Designing an antibody Fv against a YCII-related domain

The target is a YCII-related domain-containing protein, of which this sequence may be a single domain: MTTQASAAPSFHVLQYKYVPDILEKRTPFREAHLSKAGEKAAQGRIVLGGALAEPVDSALFVWKNSTTEEIEEFVKADPYILNGLVTDWSIRPYMVMIGQ

The binder is an antibody Fv with this starting sequence: VH: EVQLVESGGGLVQPGGSLRLSCAASGFTFSLYFMSWVRQAPGKGLEWVSVITVNGNTAYADSVKGRFTISRHNSKNTLYLQMNSLRAEDTAVYYCARSDIDNPVWGQGTTVTVSS VL: DIVMTQSPSFLSASVGDRVTITCRASQGIYTLLAWYQQKPGKAPKLLIYAAKYLQSGVPSRFSGSGSGTEFTLTISSLQPEDFATYYCQQYSLSGILTFGQGTKLEIK

Here is the predicted structure of the unmutated complex.
């Protein structure tokens, strides 16, 4: 019987920068956006996700054991992206020292 | 389409207990913070409690230690367990989806605490 | 704890009047404020969210403004159906909701 030891989990941070007036503009797309993120959270892929506040102008999603390609597929299918609510986004590897 | 329906209100004596339920439909319940808000007869709105998507809770000082909010995500149901009830707990209790830009309210259930 | 204070608590005005209700927060809340209308026997109805955005289906005579600690709800030309109690509500980042004490608007 062959058993492979798993490596330590890997993490990436996905960041969005939103258009002005995002709280008004997101309304028709919010349920679909939250549902897609929720599916990834249920799979253990998004471990933290939310909007930065004061002001609400950006979002941050911490991804676990997910490739940049997989995260890009999520981004390209995101109703917020498809409907022009995100002016800039980035994916960066994240060296987690505390909490996970 | 989006609905919150409260139930479980009624008449109860001081010191008694009551459990409120809120049935949610038309949205993905597990993705939202949920709150209880009450309104005593002729009075304003008073926040009672919130539960987050991760099950963290907070309570108004007036109910802390006596009320417990909980949720059952697979049943799309929010609960409020009310113990050691007092006359001042008499109110209409609303279930609310606590959202920055799209809150939703139920129609309320009435709790009367009287001897 | 954040305290939300509305003024006035009671207001009487005529149809066609411009009405302004003020809400003051005890500390800065940026724009995380909503305005509700409540008629007797009914659940509160959202009018304005995030200080200034009009909820779908709300007449354009309603508007909101402000940021930080001071916020206003304005009805530009009061109608008979606007008789109600109005509440401001703050959204805490922790999910706590805080309400003003309400403003009862009567129409002469």

The site combines a helical surface, carrying Glu24, Arg26, Arg30, Glu31 and the hydrophobic Leu23 and Leu34, with loops carrying Asp21, Ala53, Glu54 and Pro55. Binder residues are marked HC (heavy chain) or LC (light chain) and numbered sequentially along each chain; unmarked residues are the target's. Every structure and binding effect here comes from computation, with nothing measured. Each mutant is built on and compared with the working design, the best so far.

Q: What do LC L32Y and LC Q55D do to the starting design?

A: Predicted affinity increases, and both are kept. In CDR-L1, LC Leu32 has no lasting contact, whereas the longer, hydroxyl-bearing tyrosine lies against Glu54 and hydrogen-bonds to its backbone. Neither residue at LC 55 engages the target, so the tyrosine is the likelier cause, though it is not tested alone.

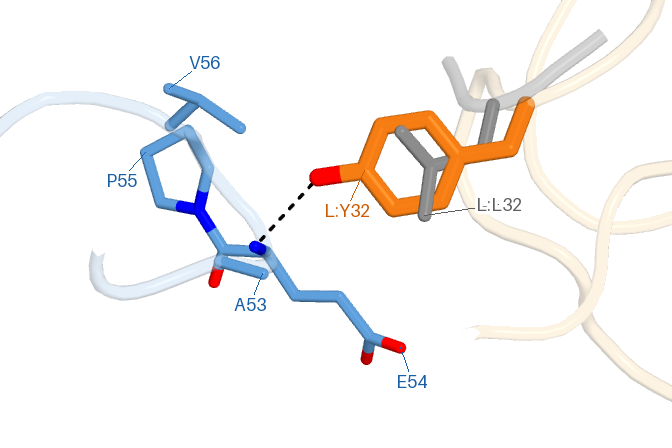
LC L32Y beside target Glu54 and Pro55, with the old side chain gray, the new one orange and target residues blue. Here and below, any dashes link polar atoms that lie close in one sampled model; the text goes by what most predictions agree on, which may be fewer bonds.

Q: How do HC L31R, LC Y30F and LC Y49F fare?

A: The mutant comes out behind in the prediction and is dropped. HC Arg31 keeps the leucine's contact with Leu34 and adds a hydrogen bond to its backbone. LC Phe30 still covers Glu54 and Pro55, while the framework ring at LC 49 moves from Glu24 to Leu23. These contacts do not explain the decline.

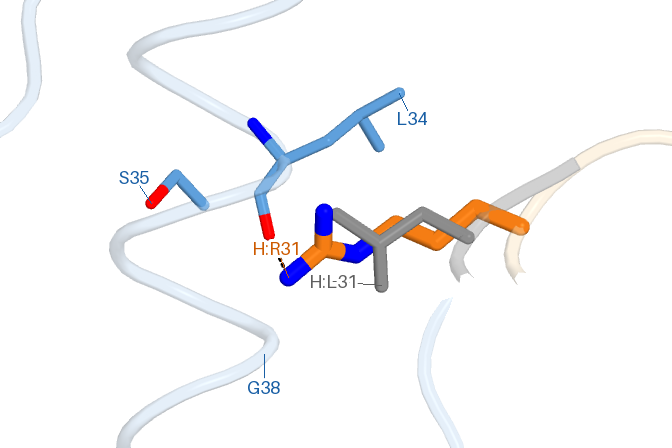
HC L31R near target Leu34, Ser35 and Gly38.

Q: What about HC Y32L with HC D101F?

A: Predicted affinity decreases, so the working design stands. HC Leu32 cannot make the tyrosine's hydrogen bond to Glu31. In CDR-H3, HC Phe101 touches Leu23 and Val56 but gives up the aspartate's salt bridges to Arg26 and Arg30. The binder shifts, bringing HC Arg97 near the like-charged Arg30 and breaking HC Thr28's bonds to Glu31. Hydrophobic contact seems a poor exchange for these polar pairings.

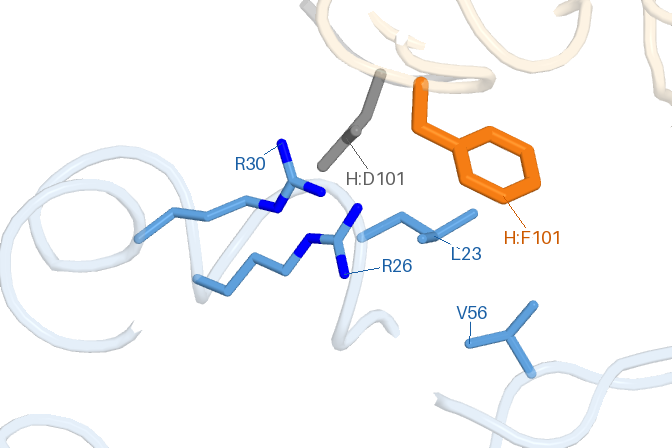
HC D101F among target Leu23, Arg26, Arg30 and Val56.

Q: What follows from HC Y32F and LC L93M?

A: This mutant falls far behind in the prediction and is discarded. No reliable binding arrangement emerges, so only the old contacts offer clues. Phenylalanine lacks the hydroxyl that HC Tyr32 offers Glu31, and methionine may fit Ala53 differently from LC Leu93 in CDR-L3. Either could matter.

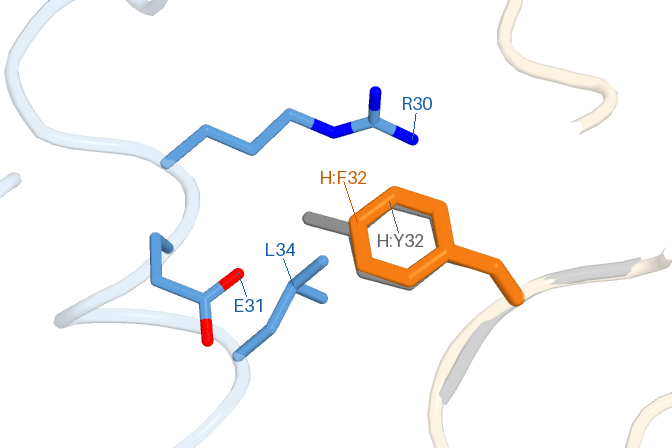
HC Y32F overlaid on the working design's pose, near target Arg30, Glu31 and Leu34.

Q: What happens with HC T28N, LC Y32D and LC Y53I?

A: Predicted affinity decreases sharply, and none is kept. The complex cannot be modelled with confidence. The old residues hydrogen-bond to Glu31, Glu54 and Asp21 respectively, and an aspartate at LC 32 may also repel Glu54.

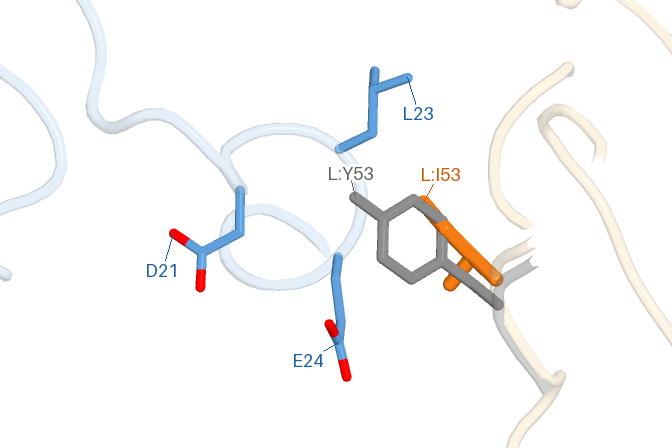
LC Y53I near target Asp21, Leu23 and Glu24.

Q: How do HC D99L, LC Y30E and LC Y49H compare?

A: They come out far behind in the prediction, without a dependable pose, and are set aside. Leucine cannot reproduce HC Asp99's salt bridge to Arg30. LC Glu30 puts an acid where a ring meets Glu54 and Pro55, and LC His49 offers Glu24 a smaller ring. Poorer charge matching is a plausible cause.

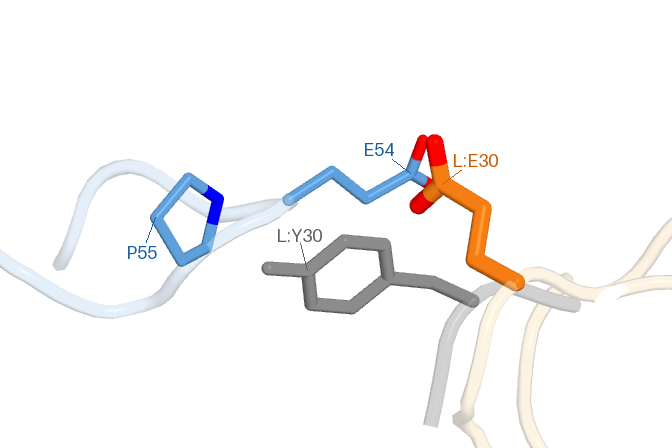
LC Y30E overlaid on the working design's pose, beside target Glu54 and Pro55.

Q: What is the effect of HC T28R and LC Y32V?

A: A large decrease in predicted affinity rules the pair out, and the binder's placement is uncertain. Arginine may disturb HC Thr28's hydrogen bonds to Glu31, while valine has neither the reach nor the hydroxyl that LC Tyr32 brings to Glu54.

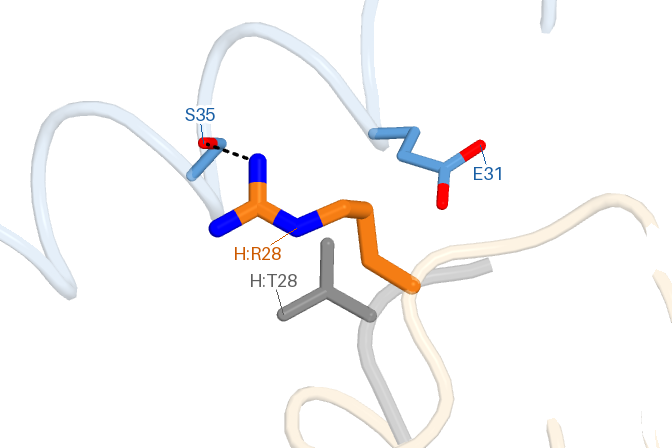
HC T28R near target Glu31 and Ser35.

Q: Where do LC Y53K, LC Y91F and LC S94G lead?

A: The mutant lands far behind in the prediction, with no trustworthy pose, and is dropped. Of the replaced residues, only LC Tyr53 in CDR-L2 has steady contacts, bonding to Asp21 and resting against it and Glu24. Lysine complements those acids in charge, but the ring's shape may matter more.

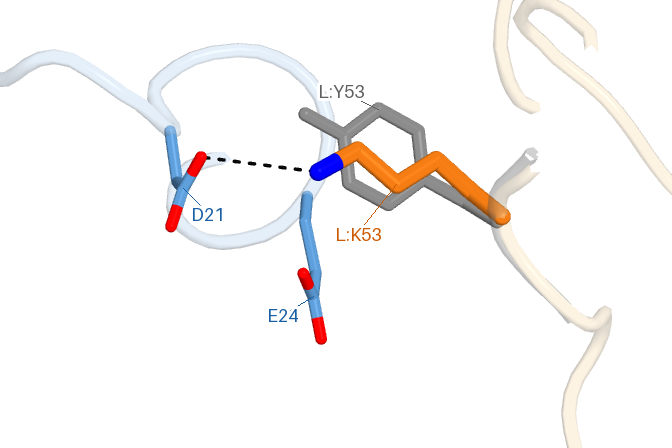
LC Y53K beside target Asp21 and Glu24.

Q: What does HC T28Y do?

A: Predicted affinity increases greatly, making this the working design. This CDR-H1 position loses threonine's side-chain bond to Glu31 but keeps its backbone bond. The new ring lies along Leu34, Ser35 and Gly38, and HC Tyr32 now also presses against Glu31. Having no side chain, Gly38 probably leaves room on the helix for a broad ring. Here the gain belongs to a single substitution.

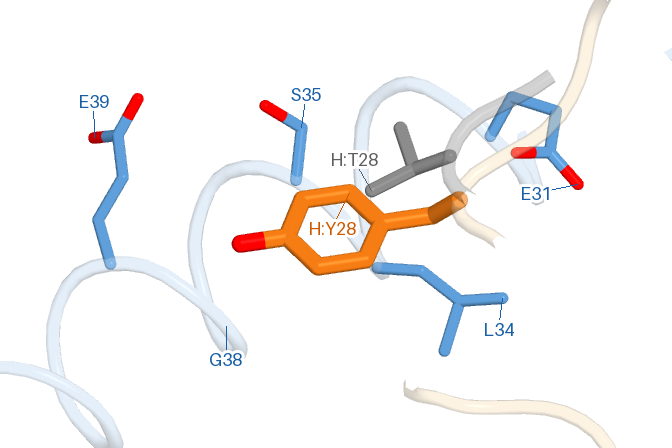
HC T28Y beside target Glu31, Leu34, Ser35 and Gly38.

Q: And HC N54L?

A: Predicted affinity is essentially unchanged, so the working design stays. Neither side chain at this CDR-H2 position makes lasting contact with the target.

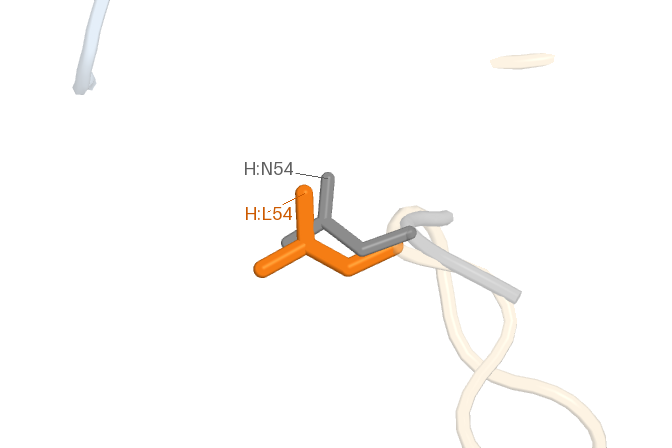
HC N54L, with no target residue close enough to draw.

Q: What if HC N54L comes with HC V53T and LC Y91F?

A: The mutant comes out ahead in the prediction, and all three carry forward. None touches the target steadily before or after, so the contacts offer no explanation. Since HC N54L alone is neutral, the gain presumably involves the others or the combination.

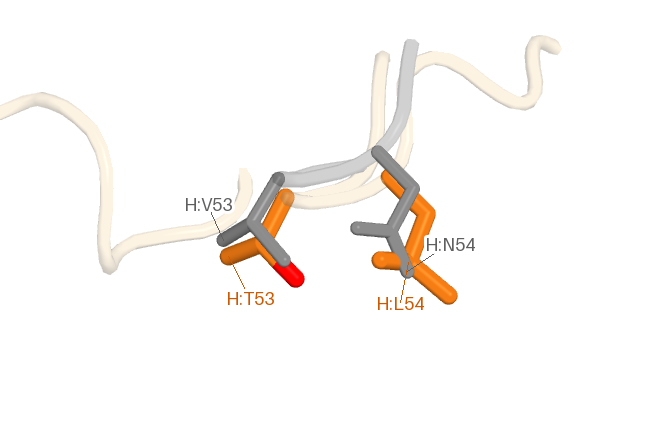
HC V53T and HC N54L, with no target residue close enough to draw.

Q: How do HC L31D and LC Y32L fare?

A: Predicted affinity decreases steeply, no clear pose emerges, and both are rejected. HC Asp31 places a charge where leucine meets the hydrophobic Leu34. Returning LC 32 to leucine probably also forfeits the bond to the Glu54 backbone.

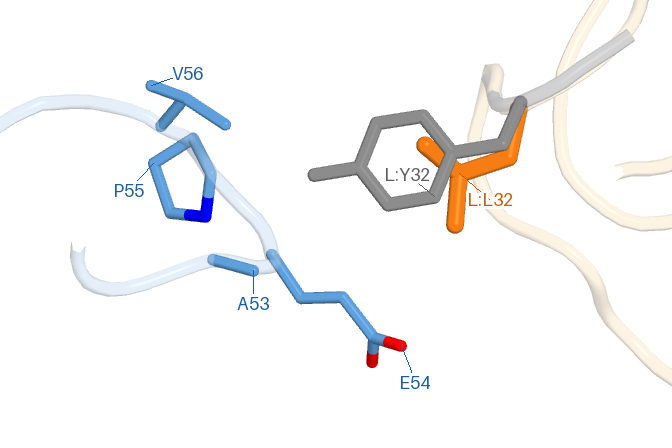
LC Y32L overlaid on the working design's pose, near target Ala53 to Val56.

Q: What comes of HC Y28N, HC D99E and LC A50Y?

A: They finish far behind in the prediction and are not kept. HC Asn28 holds the backbone bond to Glu31 but loses the ring's packing along the helix. HC Glu99 still pairs with Arg30, and LC Tyr50 gains contact with Leu23 and a bond to Arg26. However, HC Asp101 loses Arg30 and LC Tyr53 loses Asp21. The new contacts apparently cannot offset these losses.

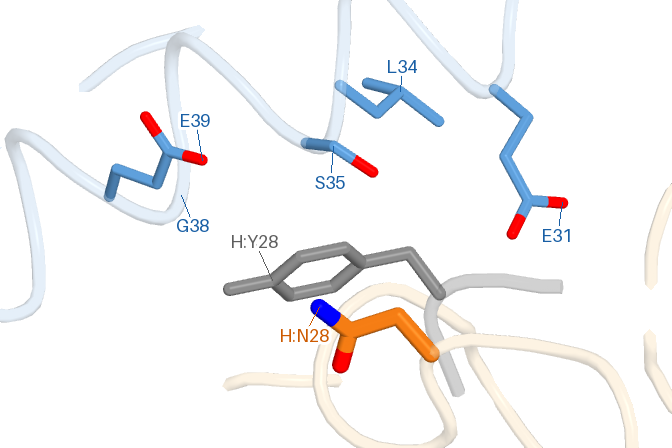
HC Y28N beside target Glu31, Leu34, Ser35 and Gly38.

Q: What about HC D101S with LC Y32Q?

A: Predicted affinity decreases greatly, leaving the working design in place. HC Ser101 and HC Asn102 hydrogen-bond to Arg26 and Arg30 respectively, but neutral partners are probably weaker than the lost salt bridges. LC Gln32 only grazes Glu54, while LC Tyr30 leaves Pro55 and LC Tyr53 leaves Asp21.

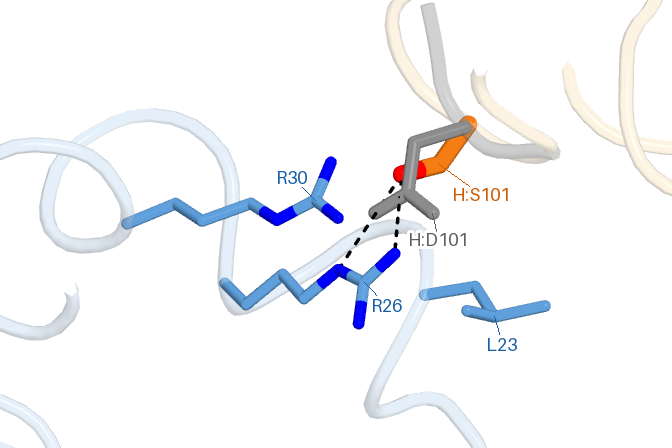
HC D101S near target Leu23, Arg26 and Arg30.

Q: What do HC Y28T, HC T52D and LC L93V do?

A: The mutant comes out far behind in the prediction and is discarded. HC Thr28 bonds to Glu31 and Ser35 but lacks the ring's packing, a likely cause given the earlier effect of HC T28Y alone. HC Asp52 makes no steady contact. LC Val93, LC Tyr30 and LC Tyr32 add contacts with Glu54 or Val56, while LC Tyr53 loses Asp21.

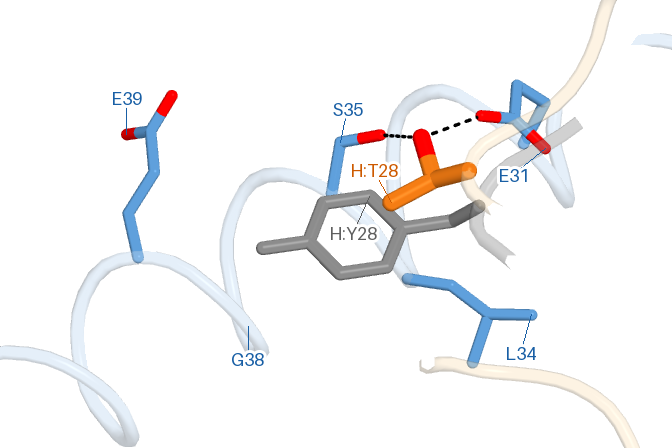
HC Y28T beside target Glu31, Leu34, Ser35 and Gly38.

The best design carries HC T28Y, HC V53T, HC N54L, LC L32Y, LC Q55D and LC Y91F, and is far ahead of the start in the prediction: VH: EVQLVESGGGLVQPGGSLRLSCAASGFYFSLYFMSWVRQAPGKGLEWVSVITTLGNTAYADSVKGRFTISRHNSKNTLYLQMNSLRAEDTAVYYCARSDIDNPVWGQGTTVTVSS VL: DIVMTQSPSFLSASVGDRVTITCRASQGIYTYLAWYQQKPGKAPKLLIYAAKYLDSGVPSRFSGSGSGTEFTLTISSLQPEDFATYYCQQFSLSGILTFGQGTKLEIK

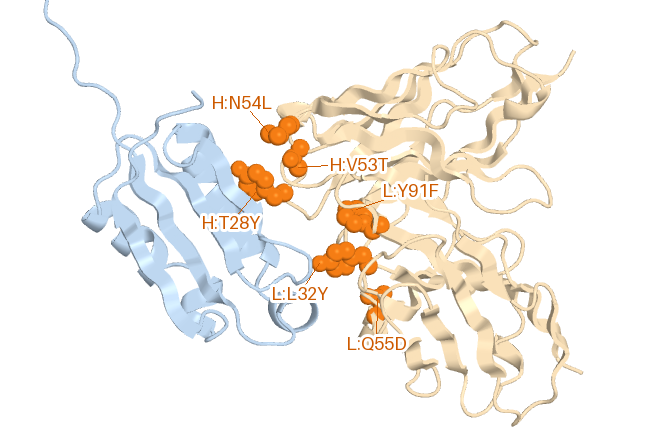
The final complex, with the target pale blue, the binder pale orange and side chains that differ from the start as orange spheres.

Against this target, the predictions most clearly favor tyrosine at HC 28, covering the helix at Leu34, Ser35 and Gly38. On evidence from combined substitutions, they also favor aspartates at HC 99 and HC 101 facing the target's arginines, and leucine at HC 31 against Leu34. Tyrosines appear to suit the acidic patches: HC 32 at Glu31, LC 30 and LC 32 at Glu54, LC 49 at Glu24, and LC 53 at Asp21. The predictions argue against shrinking these rings or removing their hydroxyls, neutralizing the CDR-H3 aspartates, and placing acids beside Glu54 or Leu34.